Mutating a minibinder against an OmpA family protein from Inhella

The starting design was a 72-residue minibinder that laid its first two helices against an OmpA family protein from Inhella. All structures and binding outcomes here were computed, and none was measured.

Target sequence: MKPRPELRLRTLRPLGAALLLALGACSTPLPTEPTGAGLPLAPVEVYEPLRQLGFQRTEEGWLLDLGAQSQFEFGSDSLGSEAMIKLHRIGRALVRLEFAHCRIEGHADEIGSEAFNQQLSERRAHAVARVLLAAGLPPERLQVQGFGKRRPIASNQTDAGRAQNRRVVLIVPAAG

Starting design: MEITIKQIIYIIDLRDAQIKQIKKRLKKGESKEELKEYLEKSMKIYKKIFPDYPPELLEGLKNEVLEFIEKN

Co-folded model of the target and the binder:
Amino acid sequence: MKPRPELRLRTLRPLGAALLLALGACSTPLPTEPTGAGLPLAPVEVYEPLRQLGFQRTEEGWLLDLGAQSQFEFGSDSLGSEAMIKLHRIGRALVRLEFAHCRIEGHADEIGSEAFNQQLSERRAHAVARVLLAAGLPPERLQVQGFGKRRPIASNQTDAGRAQNRRVVLIVPAAG
Amino acid sequence: MEITIKQIIYIIDLRDAQIKQIKKRLKKGESKEELKEYLEKSMKIYKKIFPDYPPELLEGLKNEVLEFIEKN
Repeated sequence: MKPRPELRLRTLRPLGAALLLALGACSTPLPTEPTGAGLPLAPVEVYEPLRQLGFQRTEEGWLLDLGAQSQFEFGSDSLGSEAMIKLHRIGRALVRLEFAHCRIEGHADEIGSEAFNQQLSERRAHAVARVLLAAGLPPERLQVQGFGKRRPIASNQTDAGRAQNRRVVLIVPAAG
Repeated sequence: MEITIKQIIYIIDLRDAQIKQIKKRLKKGESKEELKEYLEKSMKIYKKIFPDYPPELLEGLKNEVLEFIEKN
């Protein structure tokens, strides 16, 4: 069935509804990995589908930051409807790729005790895991852990930084 | 302990996912003992991921999948 705006799946970043995509779309250069620094993190056949789902290449593998502020309220482990739909679609796609395993890491900002944030981050990671399992991901391929407030990625001194620290990330390791 | 509709839906989805995996492993020639071991490992993970679910829901899931394994 063809009435999908997915025409650009066969071309780079495309020719979709803004078919020329922007000025310069006719010969958009692809990012080139530095020869001495970049190692292949995942098989080529896995690379493009993960990118289309929003995963980004990192030294740990393919990483998707689910954006905890848009998916979790402060102090909450409840997923909203939009987040659940997106996450279920991600889970269905991951099942089709047959990767070795997926890691789910929950994180919190510094507000609250260490014990509270450990439990909260674990519950957030578990909430994501439940959706992925329901989408069909085999449980033995899933590693789930909360890190409380121990691994900030931004300043806890600003509202914006704390929002970045309140996150769940999915990681598909390169070696898998 | 009260069982919610959301919990029932998740359990049904988990059961269906287990049965799909069991069918796949049967086609690969795994024995009933290997299939039961896979189910046990899965149940340990489910109990960790769904800690607030009533135990009877997870036990029911396990028993349904065990019955499927025994019939095949």

Along binder helix 1, Y10, D13, L14 and A17 rested on target R130, A134, L133 and G136, respectively. Binder K24 and R25 formed salt bridges with target E98 and E140, while binder K20 sat near the like charge of target R92. From helix 2, binder Y38, I45, Y46, I49 and F50 covered a patch running from target H126 to E140. This design served as the first lead.

Mutant 1. F50Y added a hydroxyl to the helix 2 ring that lay against target R130. The result was a loss of predicted affinity, and the starting design remained the current lead. The mutant could not be placed reliably on the target, so the contacts did not explain the cost of this small change.

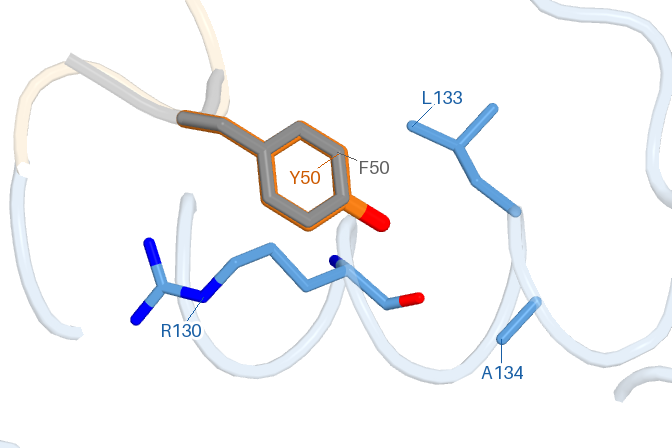
F50Y laid onto the earlier pose, with the old side chain gray, the new one orange, and target R130, L133 and A134 blue. Each close-up shows one of several predicted models, with close polar atoms joined by dashes; the text goes by what most predictions agree on, which may be fewer bonds.

Mutant 2. K24R/I45R changed the helix 1 lysine paired with target E98 and the helix 2 isoleucine resting on target P139. Assessed for binding, it was predicted to hold less strongly than the current lead and was dropped. No dependable pose emerged. K24R preserved charge, whereas I45R put charge at a nonpolar contact and seemed the likelier cause, though neither was tested alone.

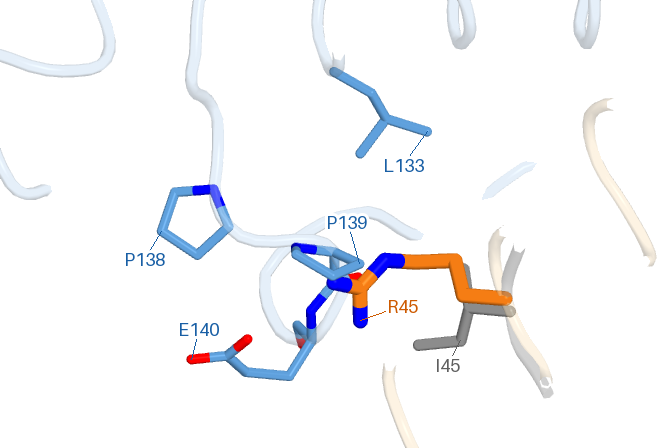
I45R laid onto the earlier pose, beside target L133, P138, P139 and E140.

Mutant 3. E37A removed a helix 2 carboxylate that had no lasting contact with the target. It seemed to leave predicted affinity about where it was, and the lead was unchanged. Alanine found no partner either, suggesting that this side chain mattered little to the interface.

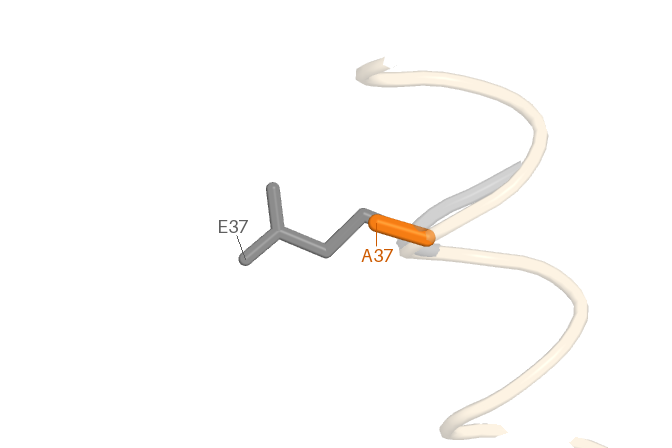
E37A, with no target residue near enough to be drawn.

Mutant 4. L14A/R25E, both in helix 1, shortened the leucine on target L133 and reversed the charge facing target E140. According to the prediction, it bound worse than the current lead, and it was discarded. Its placement was uncertain. Lost hydrophobic packing and repulsion between glutamates were both plausible causes.

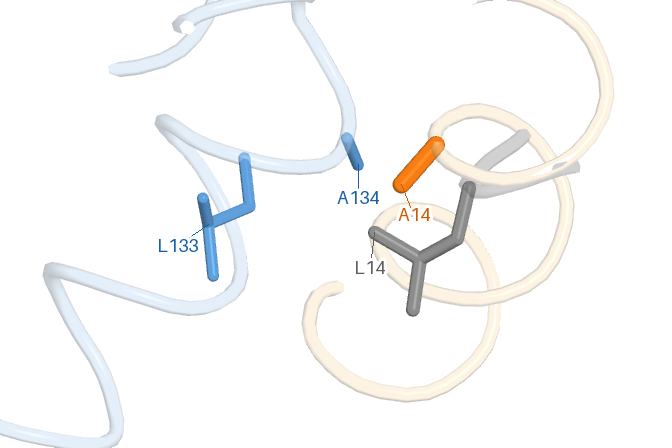
L14A laid onto the earlier pose, beside target L133 and A134.

Mutant 5. Y46V replaced the helix 2 tyrosine spanning target L133 and P139. Versus the current lead, it was predicted to bind worse, so tyrosine stayed. No clear binding arrangement was found. Valine was probably too short to bridge both residues, and its branched shape also tends to suit helices poorly.

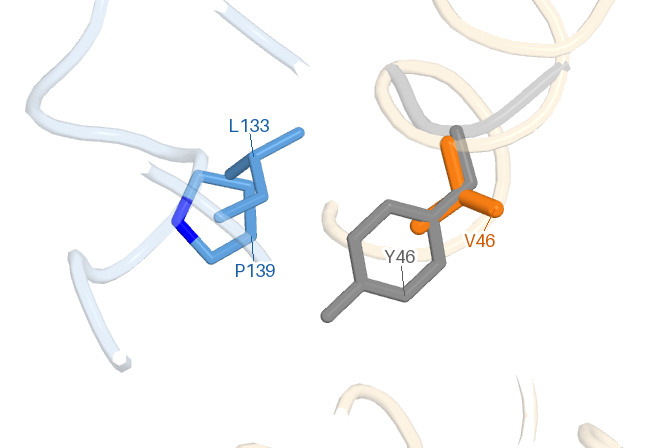
Y46V laid onto the earlier pose, beside target L133 and P139.

Mutant 6. Y46R/I49Y/F50V altered helix 2, where Y46 touched target L133 and P139, and F50 touched target R130. Binder I49 nestled among target H126, A129, R130 and L133, with a backbone hydrogen bond to that arginine. For this combination, modelled binding was looser than the current lead's, and it was set aside. Without a trustworthy pose, disruption of the nonpolar cluster was only a likely explanation.

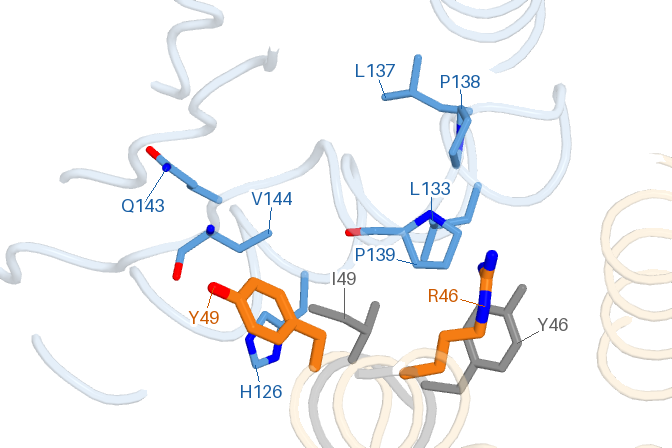
I49Y and Y46R laid onto the earlier pose, with target residues including H126, L133, P139 and V144.

Mutant 7. R25M/F50A removed the helix 1 charge paired with target E140 and the helix 2 ring against target R130. Predicted affinity fell, and neither mutation was kept. The binder had no well-defined position. Losing a salt bridge, a broad packing surface or both could have been responsible.

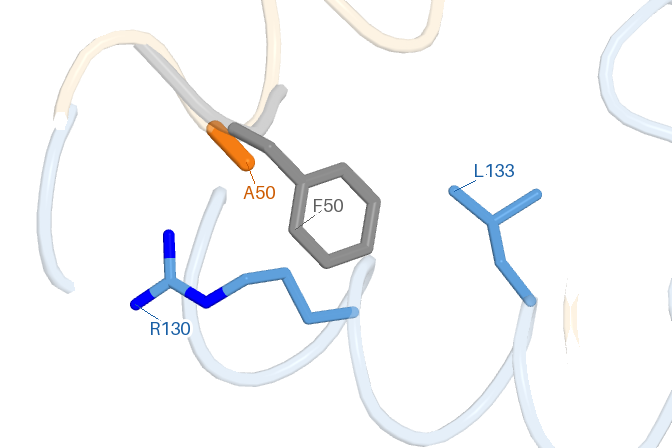
F50A laid onto the earlier pose, beside target R130 and L133.

Mutant 8. L14I/A17Q/F50W reshaped the helix 1 residues on target L133 and G136 and enlarged the helix 2 ring on target R130. When binding was computed, it came out weaker than for the current lead, which stood. The pose was unreliable. Glutamine or tryptophan may have crowded a close fit, but their effects could not be separated from that of isoleucine.

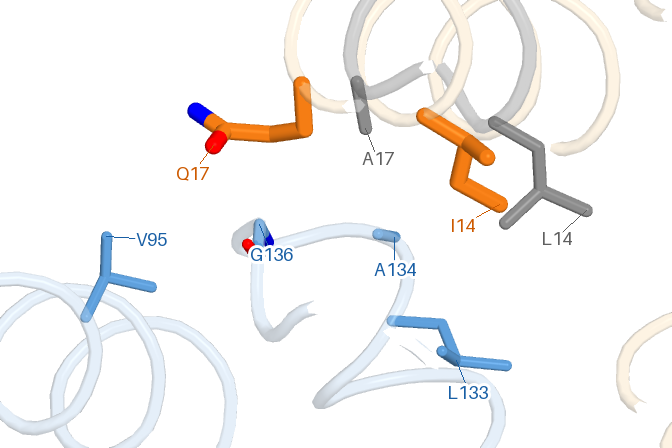
A17Q and L14I, with target V95, L133, A134 and G136.

Mutant 9. Q21L/L35V changed a helix 1 glutamine that grazed target P138 and a helix 2 leucine with no stable target contact. The pair seemed to leave predicted affinity higher, and this mutant became the current lead. Binder L21 now packed on target P138, while V35 stayed out of contact. Binder Y10 also gained packing on target A134, and binder Y38 a hydrogen bond to target E140. Leucine against a nonpolar proline ring offered a plausible reason, although a contribution from L35V could not be excluded.

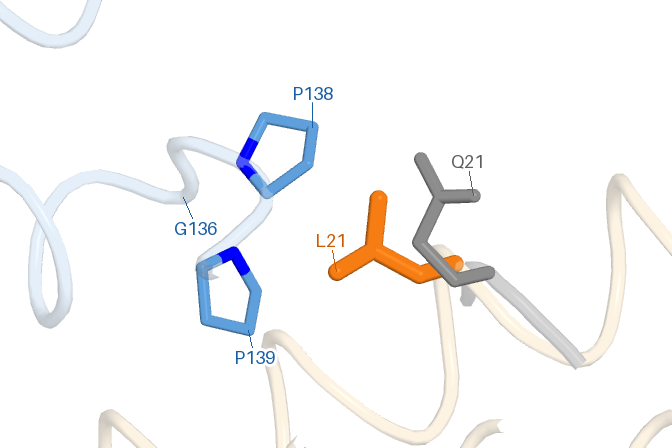
Q21L, with target G136, P138 and P139.

Mutant 10. Y10D exchanged the helix 1 tyrosine, now lying on target A134, for a short acidic residue. According to the prediction, it bound far better than the current lead, and it took over that role. D10 made no lasting contact, the binder shifted, and its D13 stopped packing on target A134. The contacts alone did not explain the gain. Perhaps removing the bulky ring let the rest of the interface seat better.

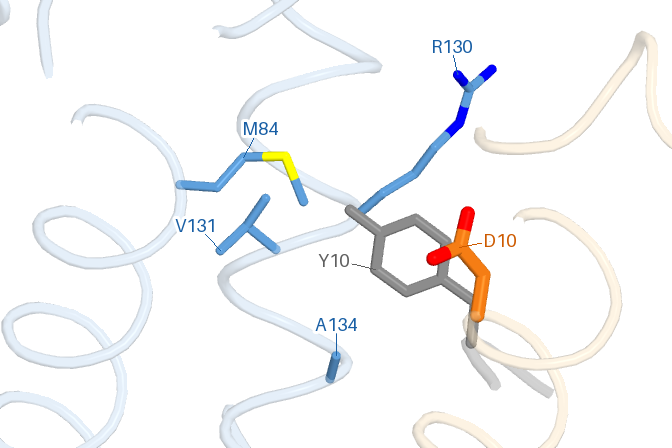
Y10D, with target M84, R130, V131 and A134.

Mutant 11. S42L/Y53Q changed a helix 2 serine that brushed target P139 and a loop tyrosine just reaching target R130. Versus the current lead, it was predicted to bind far worse and was rejected. It had no reliable placement. Leucine may have lacked room, or the tyrosine may have mattered more than its light contact suggested.

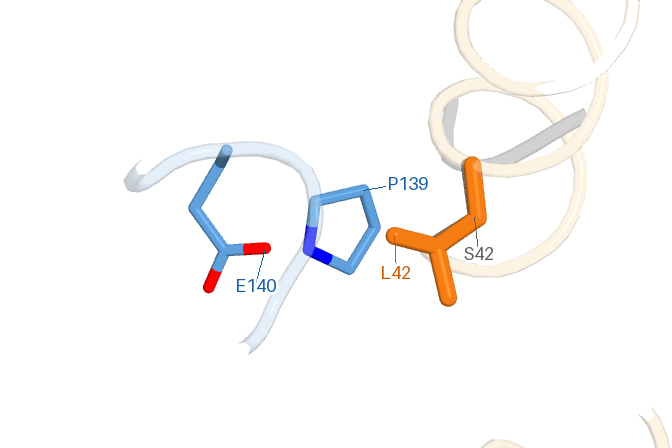
S42L laid onto the earlier pose, beside target P139 and E140.

Mutant 12. Q18N/I45F/I49A altered a helix 1 glutamine grazing target P139, the helix 2 isoleucine on that proline, and the isoleucine among target H126, A129, R130 and L133. For this set, computed binding was far looser than the current lead's, and nothing was carried forward. The new contacts were uncertain. Alanine could have left a cavity and phenylalanine could have crowded the proline, but no mutation was isolated.

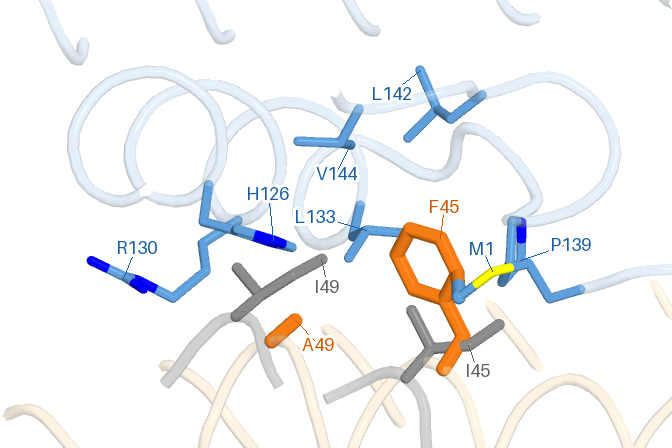
I49A and I45F, with target residues including H126, R130, L133 and P139.

Mutant 13. D13F/L14W put large aromatics on helix 1, where aspartate had skimmed target A134 and leucine had packed on target L133. A large loss of predicted affinity followed, and the lead stood. No convincing pose was obtained. Two adjacent bulky rings may have held the binder away from the target helix.

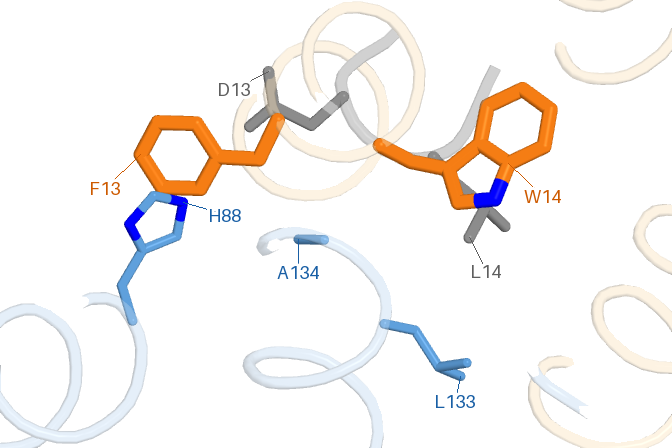
D13F and L14W, with target H88, L133 and A134.

Mutant 14. L21I/Y38R/K48L changed the helix 1 leucine on target P138, the helix 2 tyrosine packed and hydrogen-bonded to target E140, and a helix 2 lysine brushing target H126. On assessment, it was predicted to bind far less strongly than the current lead and was dropped. I21 and L48 kept similar contacts, but R38 scarcely reached the glutamate. The pose shifted, bringing binder D13 and A17 onto target A134 and G136, and binder K20 near target R92. Losing the tyrosine's interactions was one likely contributor.

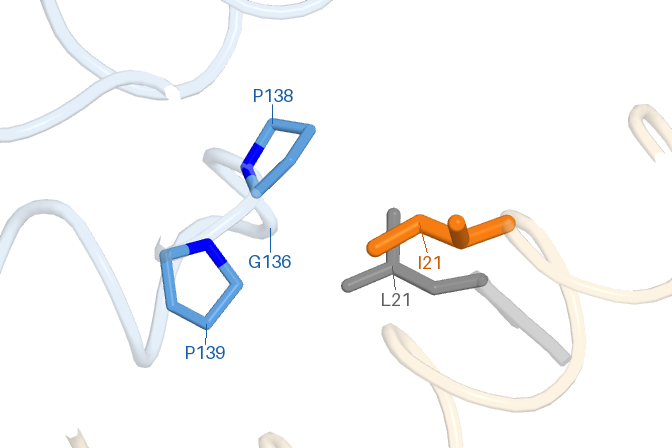
L21I, with target G136, P138 and P139.

Mutant 15. R25L replaced the helix 1 arginine that formed a salt bridge with target E140. It seemed to leave predicted affinity far lower, so arginine was retained. Leucine found no steady partner, and the binder moved, returning its D13 to target A134. Together with the earlier mutants carrying R25E and R25M, this suggested that the salt bridge helped anchor the binder.

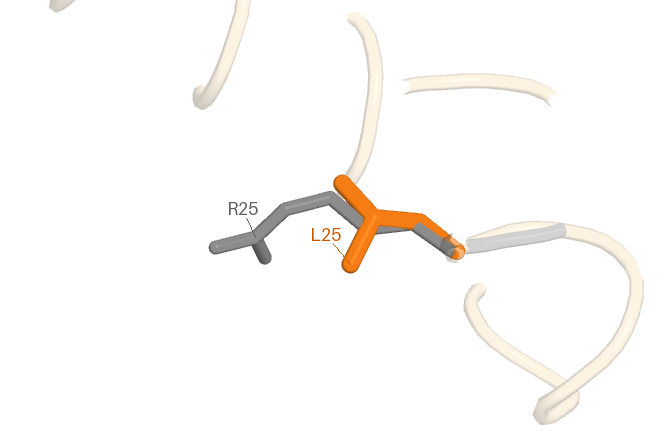
R25L, with the old binder laid onto the new pose and no target residue near enough to be drawn.

Mutant 16. I45L moved the branch point of the helix 2 side chain on target P139. According to the prediction, it bound far worse than the current lead, and isoleucine stayed. There was no dependable pose to inspect. Since mutants carrying arginine or phenylalanine here had also lost ground, the site probably depended on shape as well as hydrophobicity.

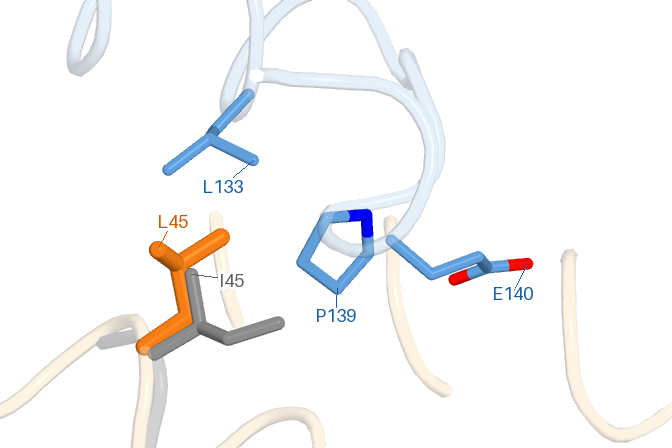
I45L laid onto the earlier pose, beside target L133, P139 and E140.

Mutant 17. Y38K put a positive charge in place of the helix 2 tyrosine that lay on target E140 and hydrogen-bonded to it. Versus the current lead, predicted binding was far worse, and the mutation was discarded. Lysine made no lasting contact, and the pose shifted, again setting binder D13 on target A134. As with arginine here, opposite charge apparently could not replace a rigid ring and its hydroxyl.

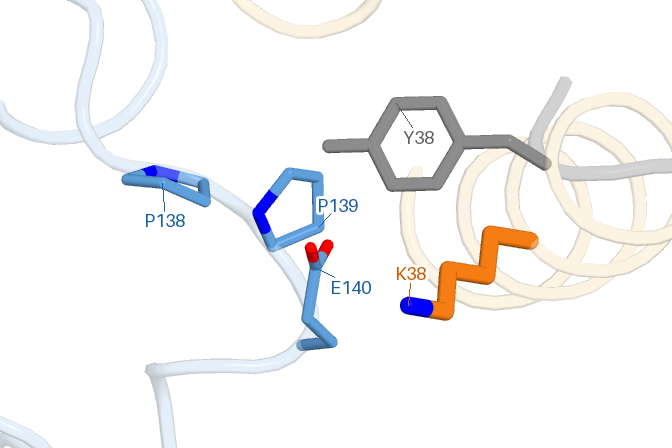
Y38K, with target P138, P139 and E140.

Mutant 18. E40D/F50Y/P51S changed a helix 2 glutamate without a steady partner, the ring on target R130, and a loop proline grazing target H126 and R130. For this combination, modelled binding was tighter, and it became the current lead. Y50 still packed on target R130, while D40 and S51 made no stable contact. The pose shifted, and binder Y53 now packed against that arginine and hydrogen-bonded to it. Replacing proline may have freed the loop, though no mutation could be credited alone. F50Y had lowered predicted affinity in the starting design, so its effect may have depended on context or been outweighed here.

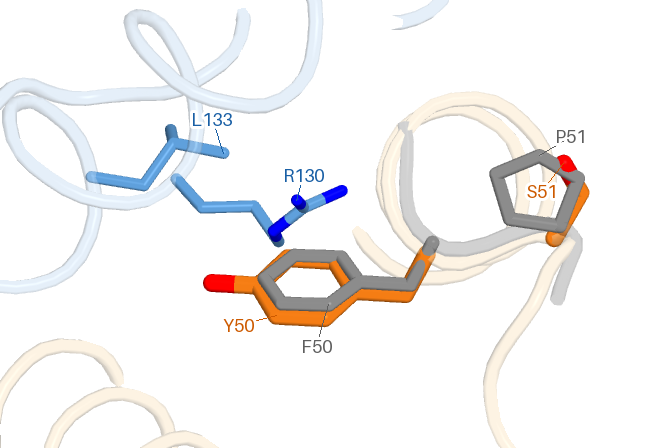
F50Y and P51S, with the old binder laid onto the new pose beside target R130 and L133.

The best design overall was mutant 18, carrying Y10D/Q21L/L35V/E40D/F50Y/P51S. It was predicted to bind far better than the starting design, and its interface was modelled with confidence.

Final design: MEITIKQIIDIIDLRDAQIKLIKKRLKKGESKEEVKEYLDKSMKIYKKIYSDYPPELLEGLKNEVLEFIEKN

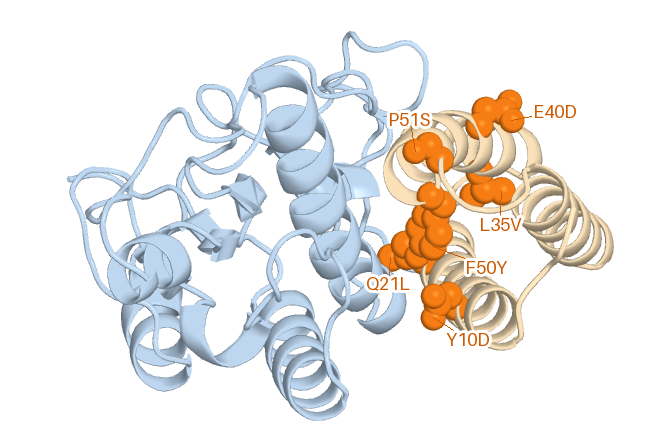
The whole final complex, with the target pale blue, the binder pale orange, and side chains that differ from the start as orange spheres.

Against this target, the predictions favored a closely fitted nonpolar center. That meant binder L14 on target L133, binder L21 on target P138, binder I45 on target P139, binder Y46 across target L133 and P139, and binder I49 among target H126, A129 and L133.

Around that center, they favored arginine at binder position 25 and tyrosine at 38 to hold target E140, and aromatic rings at binder positions 50 and 53 against target R130. Salt bridges from binder K24 to target E98 and binder D52 to target R123 completed the interface, although neither was tested alone and D52 also lay near the like charge of target D77.

The predictions preferred a small acidic residue to tyrosine at binder position 10. They disfavored removing the positive charge at 25, trading the ring at 38 for a charge, shrinking 46, or even swapping isoleucine for leucine at 45. Added bulk at 13, 14, 17 or 42 and alanine at 14, 49 or 50 also looked best avoided, though that evidence came only from combined mutations.